The target is a thioredoxin family protein from Ureaplasma.

Target sequence: MLKMLSKEDNLDALLATSQEKPLLLVFSATWCPPCRMLAKEIERLDDEMHGDEYNIVKVDVDQFNSLASQYGVSSIPSSFFIKNKEIVENKVGFMDINTLLVKLNKLK

Starting nanobody sequence: DVQLVESGGGLVQPGGSLRLSCAASESSFRIFAMAWYRQGPGEQRELVAVINVMGSTTYADSVKGRFTISRDNAKNMVYLLMSNLRPEDTAVYYCNRLDGEPWGQGTQVTVSS

Folding the sequences together gives this model.
């Protein structure tokens, strides 16, 4: 599943899905060129995986600045790899699809 | 549902120290910023200290240099070390996720000579 976080979403429920399959939480903004590059790689990943193996939640920092602050996000894009409601790894900056797959597959 | 249980409060003399504890019922609190709040008699609840997901801390001006928030994710615990306590620190202290609900019972801290 690939989605952009909205104010109607239950964030706790989305985070709980990390108990079943890896969750990638990505903080980004539309004005951010490396964020747009990362978004293209994430879309390729989602298309190839049929959305069944990973959950990916994107957070627009302009709409969710408090959540970004709570995660200590000072640079975007920032990505958090989550399994069993624990942050296993975080990465600042761009990642290509191969890097994304390596990190996500480690959490299966 | 996560349950948060505060403890460690008590009666202490001015200048004394206490360590408050907050026990979480499950490990999910690791992915949330955690905070201590306090509410004095007849007052509104106020934010005292925050520890974010990555461990960075912030404090209300009234407690800077005297209070230290920390977390132990392995034990699902959040702590507030209070030193150089003053009578105006007298309150019921609560822990929660930042901007979270519902509230627990809290733990009473009374600073009195």
């Amino acid at each position: 599943m690939l989605k952009m976080l909205s104010k109607e979403d239950n964030l706790d429920a989305l985070l709980a899905t990390s108990q079943e399959k890896p969750l990638l939480l990505v903080f980004s903004a539309t004005w951010c060129p490396p964020c747009r590059m990362l978004a293209k790689e994430i879309e390729r990943l989602d298309d190839e995986m049929h959305g069944d193996e990973y959950n990916i939640v994107k957070v627009d920092v302009d709409q969710f600045n408090s959540l970004a602050s709570q995660y200590g996000v000072s640079s975007i894009p920032s990505s958090f790899f989550i399994k069993n409601k624990e942050i296993v790894e975080n990465k600042v900056g761009f990642m290509d699809i191969n890097t994304l797959l390596v990190k996500l597959n480690k959490l299966k | 549902d996560v349950q948060l249980v505060e403890s460690g409060g008590g009666l202490v003399q001015p200048g004394g120290s206490l360590r408050l504890s907050c026990a979480a019922s499950e490990s999910s609190f690791r992915i949330f910023a955690m905070a201590w709040y306090r509410q004095g008699p007849g007052e509104q609840r106020e934010l005292v200290a925050v520890i974010n997901v990555m461990g960075s801390t912030t404090y209300a001006d009234s407690v800077k240099g005297r209070f230290t928030i920390s977390r132990d994710n392995a034990k699902n615990m959040v702590y507030l070390l209070m030193s150089n306590l003053r009578p105006e620190d007298t309150a019921v202290y609560y822990c929660n996720r930042l901007d979270g609900e519902p509230w627990g019972q809290g733990t009473q801290v009374t600073v009195s000579s």

All structures and binding effects described here are inferred by computation, not observed in experiments.

Binder M54, in CDR2 (numbering is sequential along each chain), rests against F80 on a target strand, while binder R97, in CDR3, forms a salt bridge with D12 on a target helix. True or false: M54F with R97Y would cost the binder some predicted binding?

True, and the predicted loss is large. The mutant cannot be placed reliably on the target. A rigid ring may fit poorly where methionine could bend, and tyrosine cannot replace arginine's charge, but the two effects cannot be separated here. The starting design remains the parent sequence, the best so far and the base for further mutations.

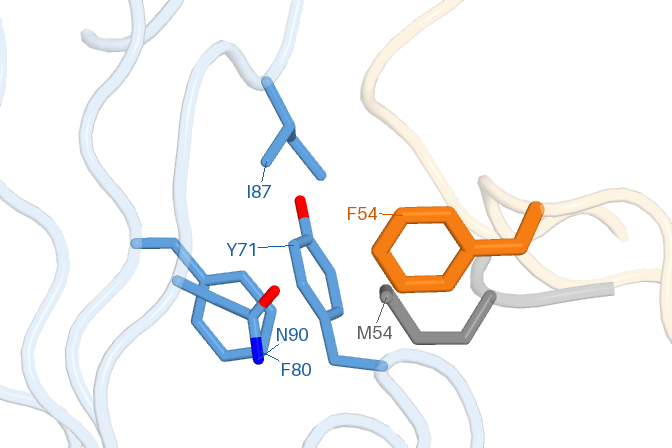
M54F near target Y71, F80, I87 and N90, with the old side chain gray, the new one orange and target residues blue. Each close-up shows one of several predicted models, with close polar atoms joined by dashes; the text goes by what most predictions agree on, which may be fewer bonds.

Binder S27, in CDR1, grazes the target's loop residue K85. Binder V53, in CDR2, lies against target Q70 and Y71 and makes a backbone-to-backbone hydrogen bond with Q70. What is the predicted binding consequence of S27E with V53Y?

Greatly reduced binding is predicted, and no dependable pose emerges. Tyrosine may be too bulky for a site where the backbones meet, though the new glutamate could also contribute.

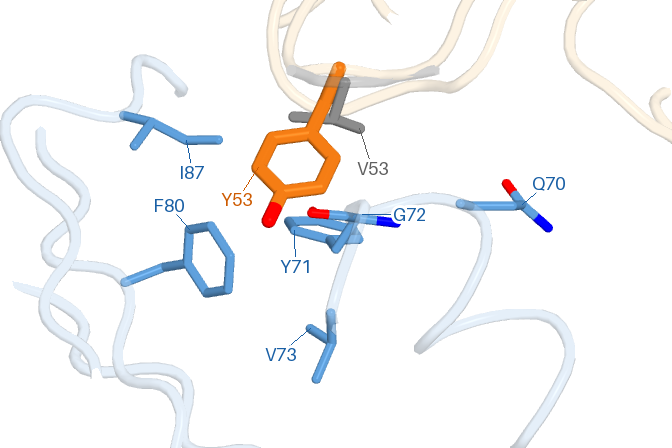
V53Y, laid onto the parent's pose, near target Q70, Y71, G72, F80 and I87.

Binder S28, in CDR1, touches target K85. Would the S28D mutant be expected to bind less well than the parent sequence?

Yes, less well, and its modelled position is uncertain. Aspartate might seem a natural partner for lysine, but the target's acidic D12 is also nearby and may repel it.

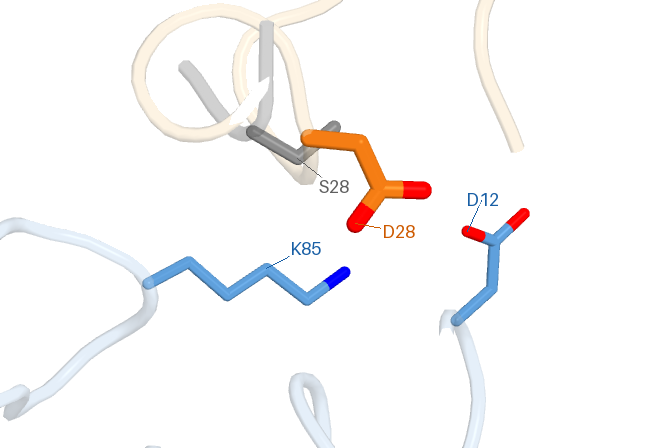
S28D, laid onto the parent's pose, with target D12 and K85.

Does M54Y, which replaces the binder methionine resting on target F80, affect predicted binding?

It seems to: predicted binding weakens sharply, with no trustworthy placement. Aromatic rings can stack favorably, but only with room and the proper angle. This result, like the mutant containing M54F, suggests that the site suits a slender, flexible side chain.

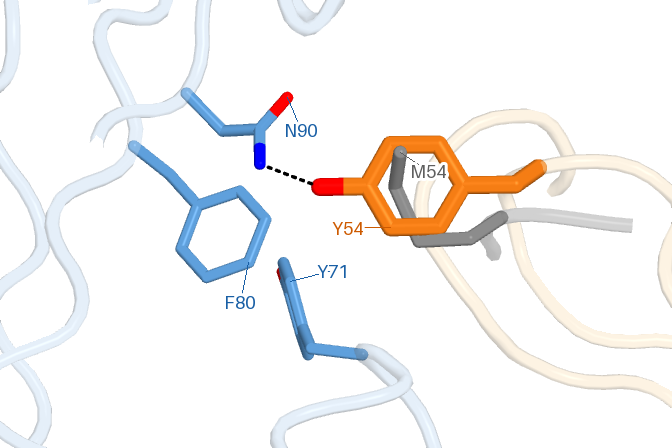
M54Y beside target Y71, F80 and N90.

If the binder carried V53P, replacing the valine that contacts target Y71 and bonds to the backbone of target Q70, would its predicted binding get stronger?

No, it is predicted to weaken greatly, and the model finds no convincing complex. Proline is close to valine in size, but it lacks an amide hydrogen and restricts the backbone. Either feature could upset the pairing with the target's main chain.

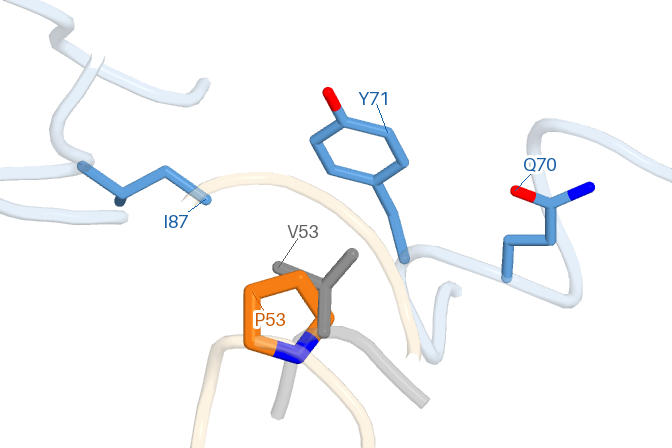
V53P with target Q70, Y71 and I87.

Binder R97 pairs with the negative charge of target D12. True or false: R97G would cost the binder some predicted binding?

True, much of the predicted binding is lost, along with any well-defined pose. Glycine removes the side chain that makes the salt bridge and may also loosen CDR3.

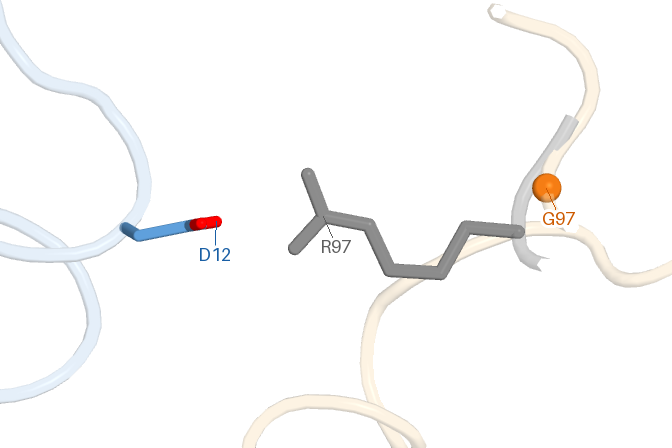
R97G and target D12.

In CDR1, binder I31 contacts target L15, K85, E86 and I87 and makes a backbone hydrogen bond to target Y71, while binder A33 sits against target Q70. What is the predicted binding consequence of I31L with A33G?

Greatly enhanced binding is predicted, and this mutant becomes the parent sequence. L31 keeps the hydrogen bond and the contacts with target L15, K85 and I87, while trading E86 for the hydrophobic I82. G33 makes a backbone hydrogen bond to target Q70, and binder F32 now reaches target L11.

Leucine may fit better between the target's helix and strands, and losing alanine's methyl group may let the backbone approach Q70. Neither mutation is tested alone, so the credit belongs to the pair.

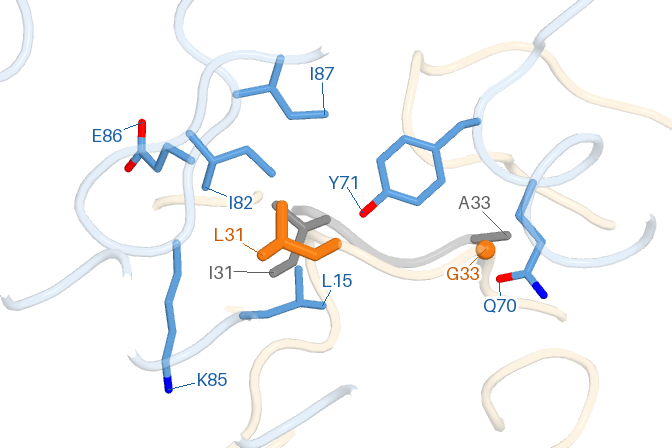
I31L and A33G with target L15, Q70, Y71, I82, K85, E86 and I87.

Binder V53 lies against target Q70 and Y71 and bonds to the Q70 backbone. Would the V53A mutant be expected to bind less well than the new parent sequence?

Yes, far less well. The modelled backbone bond and Y71 contact survive, but the packing against Q70 disappears. Elsewhere, binder L31 gains target E86, binder M54 gains target I87, and binder S28 leaves target K85. The hydrogen bond alone appears insufficient: valine probably fills space that alanine leaves empty.

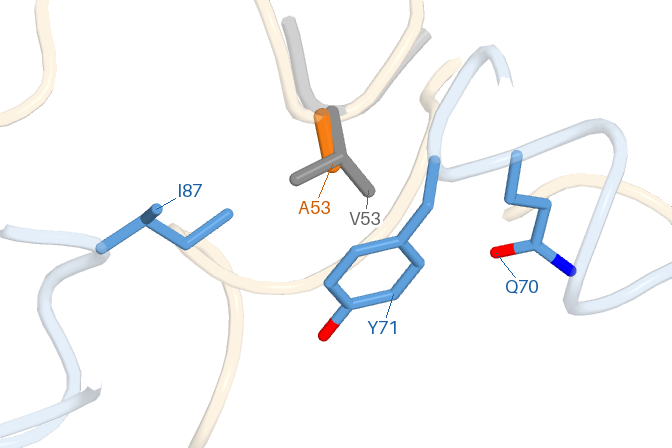
V53A with target Q70, Y71 and I87.

Binder G33 hydrogen-bonds to target Q70 through its backbone, and binder R97 forms the salt bridge with target D12. Do G33S and R97E together affect predicted binding?

They seem to: predicted binding falls steeply, and the binder has no reliable position. Serine may crowd Q70, while glutamate brings a like charge toward D12. This mutant alone cannot show which matters more.

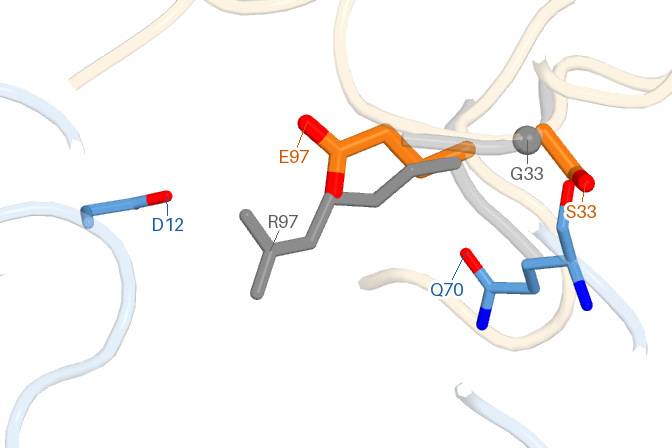
G33S and R97E with target D12 and Q70.

If the binder carried only R97E, reversing the charge that pairs with target D12, would its predicted binding get stronger?

No, it is predicted to weaken instead. E97 makes no lasting contact with the target. Binder S27 and the backbone of binder S28 now hydrogen-bond to target D12, and the S27 backbone bonds to target K85, although S28 loses its contact there. These new bonds apparently cannot make up for the salt bridge. The drop is smaller than with G33S included, which suggests that the serine does harm of its own.

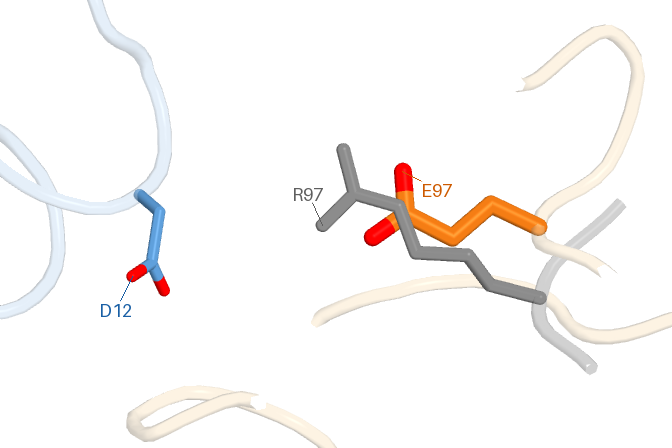
R97E and target D12.

Binder F32, in CDR1, covers L11, D12 and L15 on a target helix. True or false: F32T would cost the binder some predicted binding?

True, predicted binding is reduced. T32 leaves that helix and only brushes target Q70, and binder S28 loses target K85. Threonine is probably too small and polar to cover the leucines as a phenyl ring does.

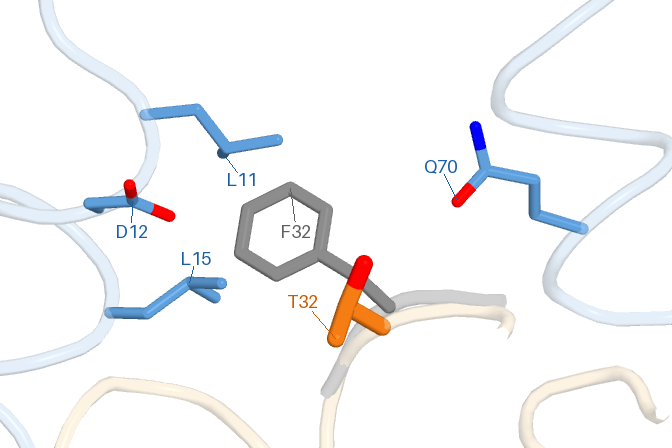
F32T with target L11, D12, L15 and Q70.

Binder L98, in CDR3, leans on the target's helical residue Q70. What is the predicted binding consequence of L98V?

Enhanced binding is predicted, and the parent sequence takes on L98V. Valine touches the same Q70, so the contacts do not explain the gain. A shorter, β-branched side chain may fit more easily or steady the loop.

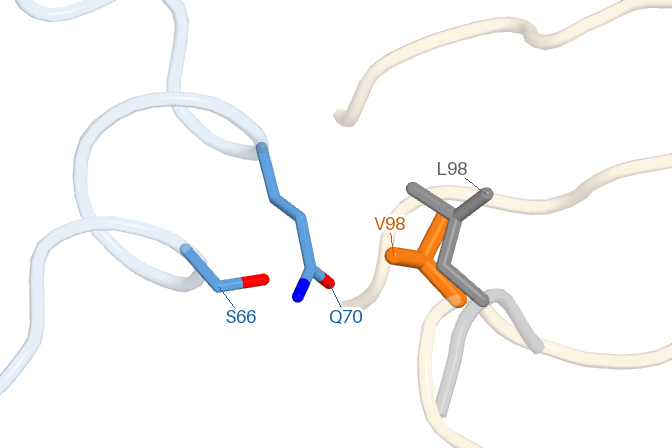
L98V near target S66 and Q70.

In the current parent sequence, binder S28 makes only glancing contact with target K85. Would the S28I mutant be expected to bind less well?

No, it is predicted to bind better, and S28I is carried forward. I28 settles against target D12, L15, A16 and K85, spanning helix and loop. Despite the charged neighbors, this site seems to reward hydrophobic bulk, which can cover leucine, alanine and the carbon stretch of lysine. That also fits the earlier decline with S28D.

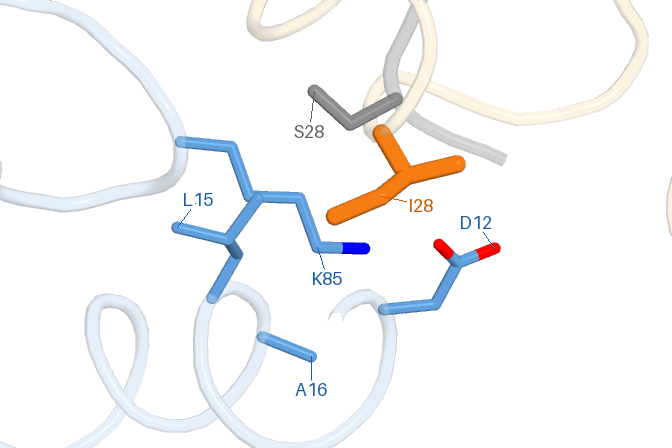
S28I with target D12, L15, A16 and K85.

Binder S27 lightly brushes target K85, and binder F32 lies across target L11, D12 and L15. Do S27V and F32K together affect predicted binding?

They seem to: predicted binding weakens, so neither is kept. V27 contacts target K85 and K32 forms a salt bridge with target D12, but the ring's contacts with the leucines are gone. Binder I28 also loses target D12 and K85, and binder V53 loses a contact it has in the parent sequence, with target I87. As with F32T, lost hydrophobic cover is a plausible cause, though S27V may share responsibility.

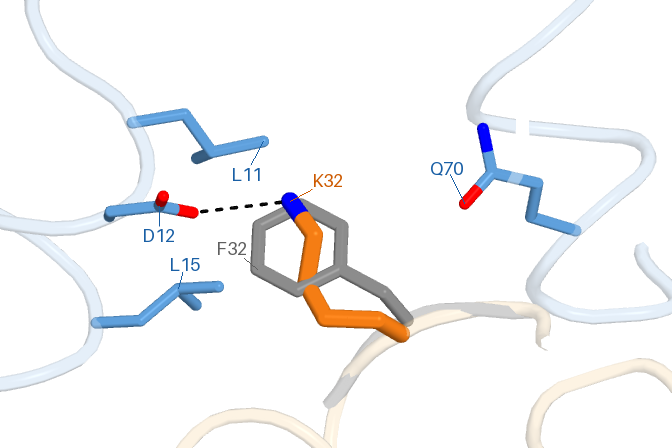
F32K with target L11, D12, L15 and Q70.

Binder L31 nestles among target L15, I82, K85 and I87, with its backbone bonded to target Y71. Binder V53 touches target Q70, Y71 and I87, with its backbone bonded to Q70. If the binder carried L31V and V53Q, would its predicted binding get stronger?

No, a large weakening is predicted, with no credible docked arrangement. Valine may be too short at position 31, and glutamine too long and polar at position 53. Either or both could be responsible.

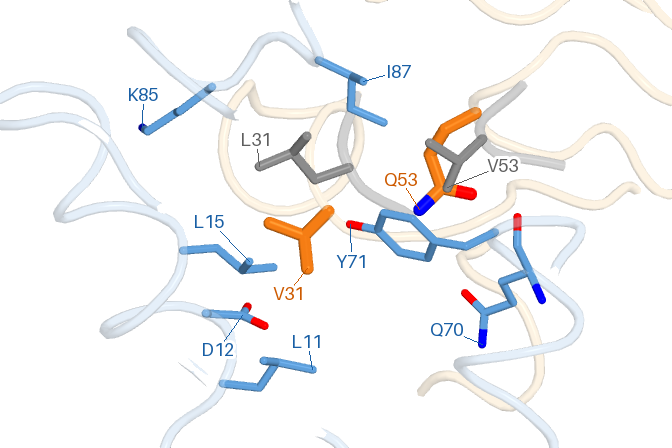
L31V and V53Q, laid onto the parent's pose, near target L15, Q70, Y71, K85 and I87.

Binder G33 lies close enough to target Q70 for a backbone hydrogen bond. True or false: G33I would cost the binder some predicted binding?

True, the predicted loss is severe, and the complex cannot be modelled with confidence. A branched side chain probably collides with the target around Q70, consistent with the apparent cost of even serine here.

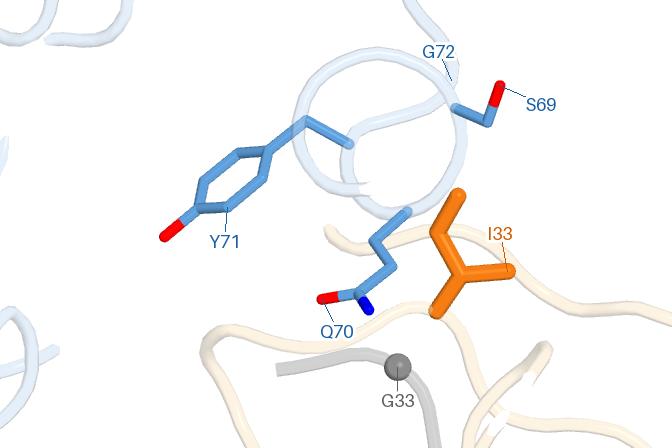
G33I near target S69, Q70, Y71 and G72.

The best design overall carries S28I, I31L, A33G and L98V. It is predicted to bind far better than the starting nanobody, with a confidently modelled interface.

Final sequence: DVQLVESGGGLVQPGGSLRLSCAASESIFRLFGMAWYRQGPGEQRELVAVINVMGSTTYADSVKGRFTISRDNAKNMVYLLMSNLRPEDTAVYYCNRVDGEPWGQGTQVTVSS

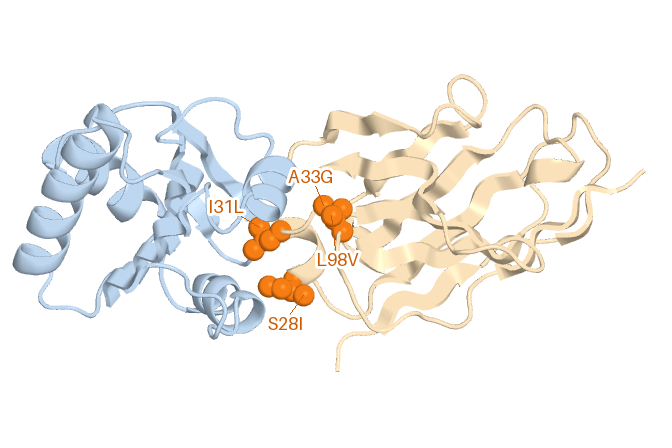
The whole final complex, with the target pale blue, the binder pale orange and side chains that differ from the start as orange spheres.

For this target, the predictions favor hydrophobic CDR1 side chains over the patch formed by target L11, L15, A16, I82 and I87: isoleucine at binder position 28, leucine at 31 and phenylalanine at 32. Around target Q70 and Y71, they favor close backbone hydrogen bonding and compact residues, with glycine at binder position 33 and valine at 53 and 98. The support for L31 and G33 comes mainly from their joint introduction.

The predictions also favor keeping binder M54 against target F80 and binder R97 paired with target D12. Binder R30 adds a modelled salt bridge to target E86, and binder D99 a hydrogen bond to target S66, though neither is tested by mutation.

On the binder, the predictions argue against acidic residues at 28 or 97, glycine at 97, small or polar replacements at 32, bulk at 33, aromatic rings at 54, and shrinking or otherwise replacing the valine at 53.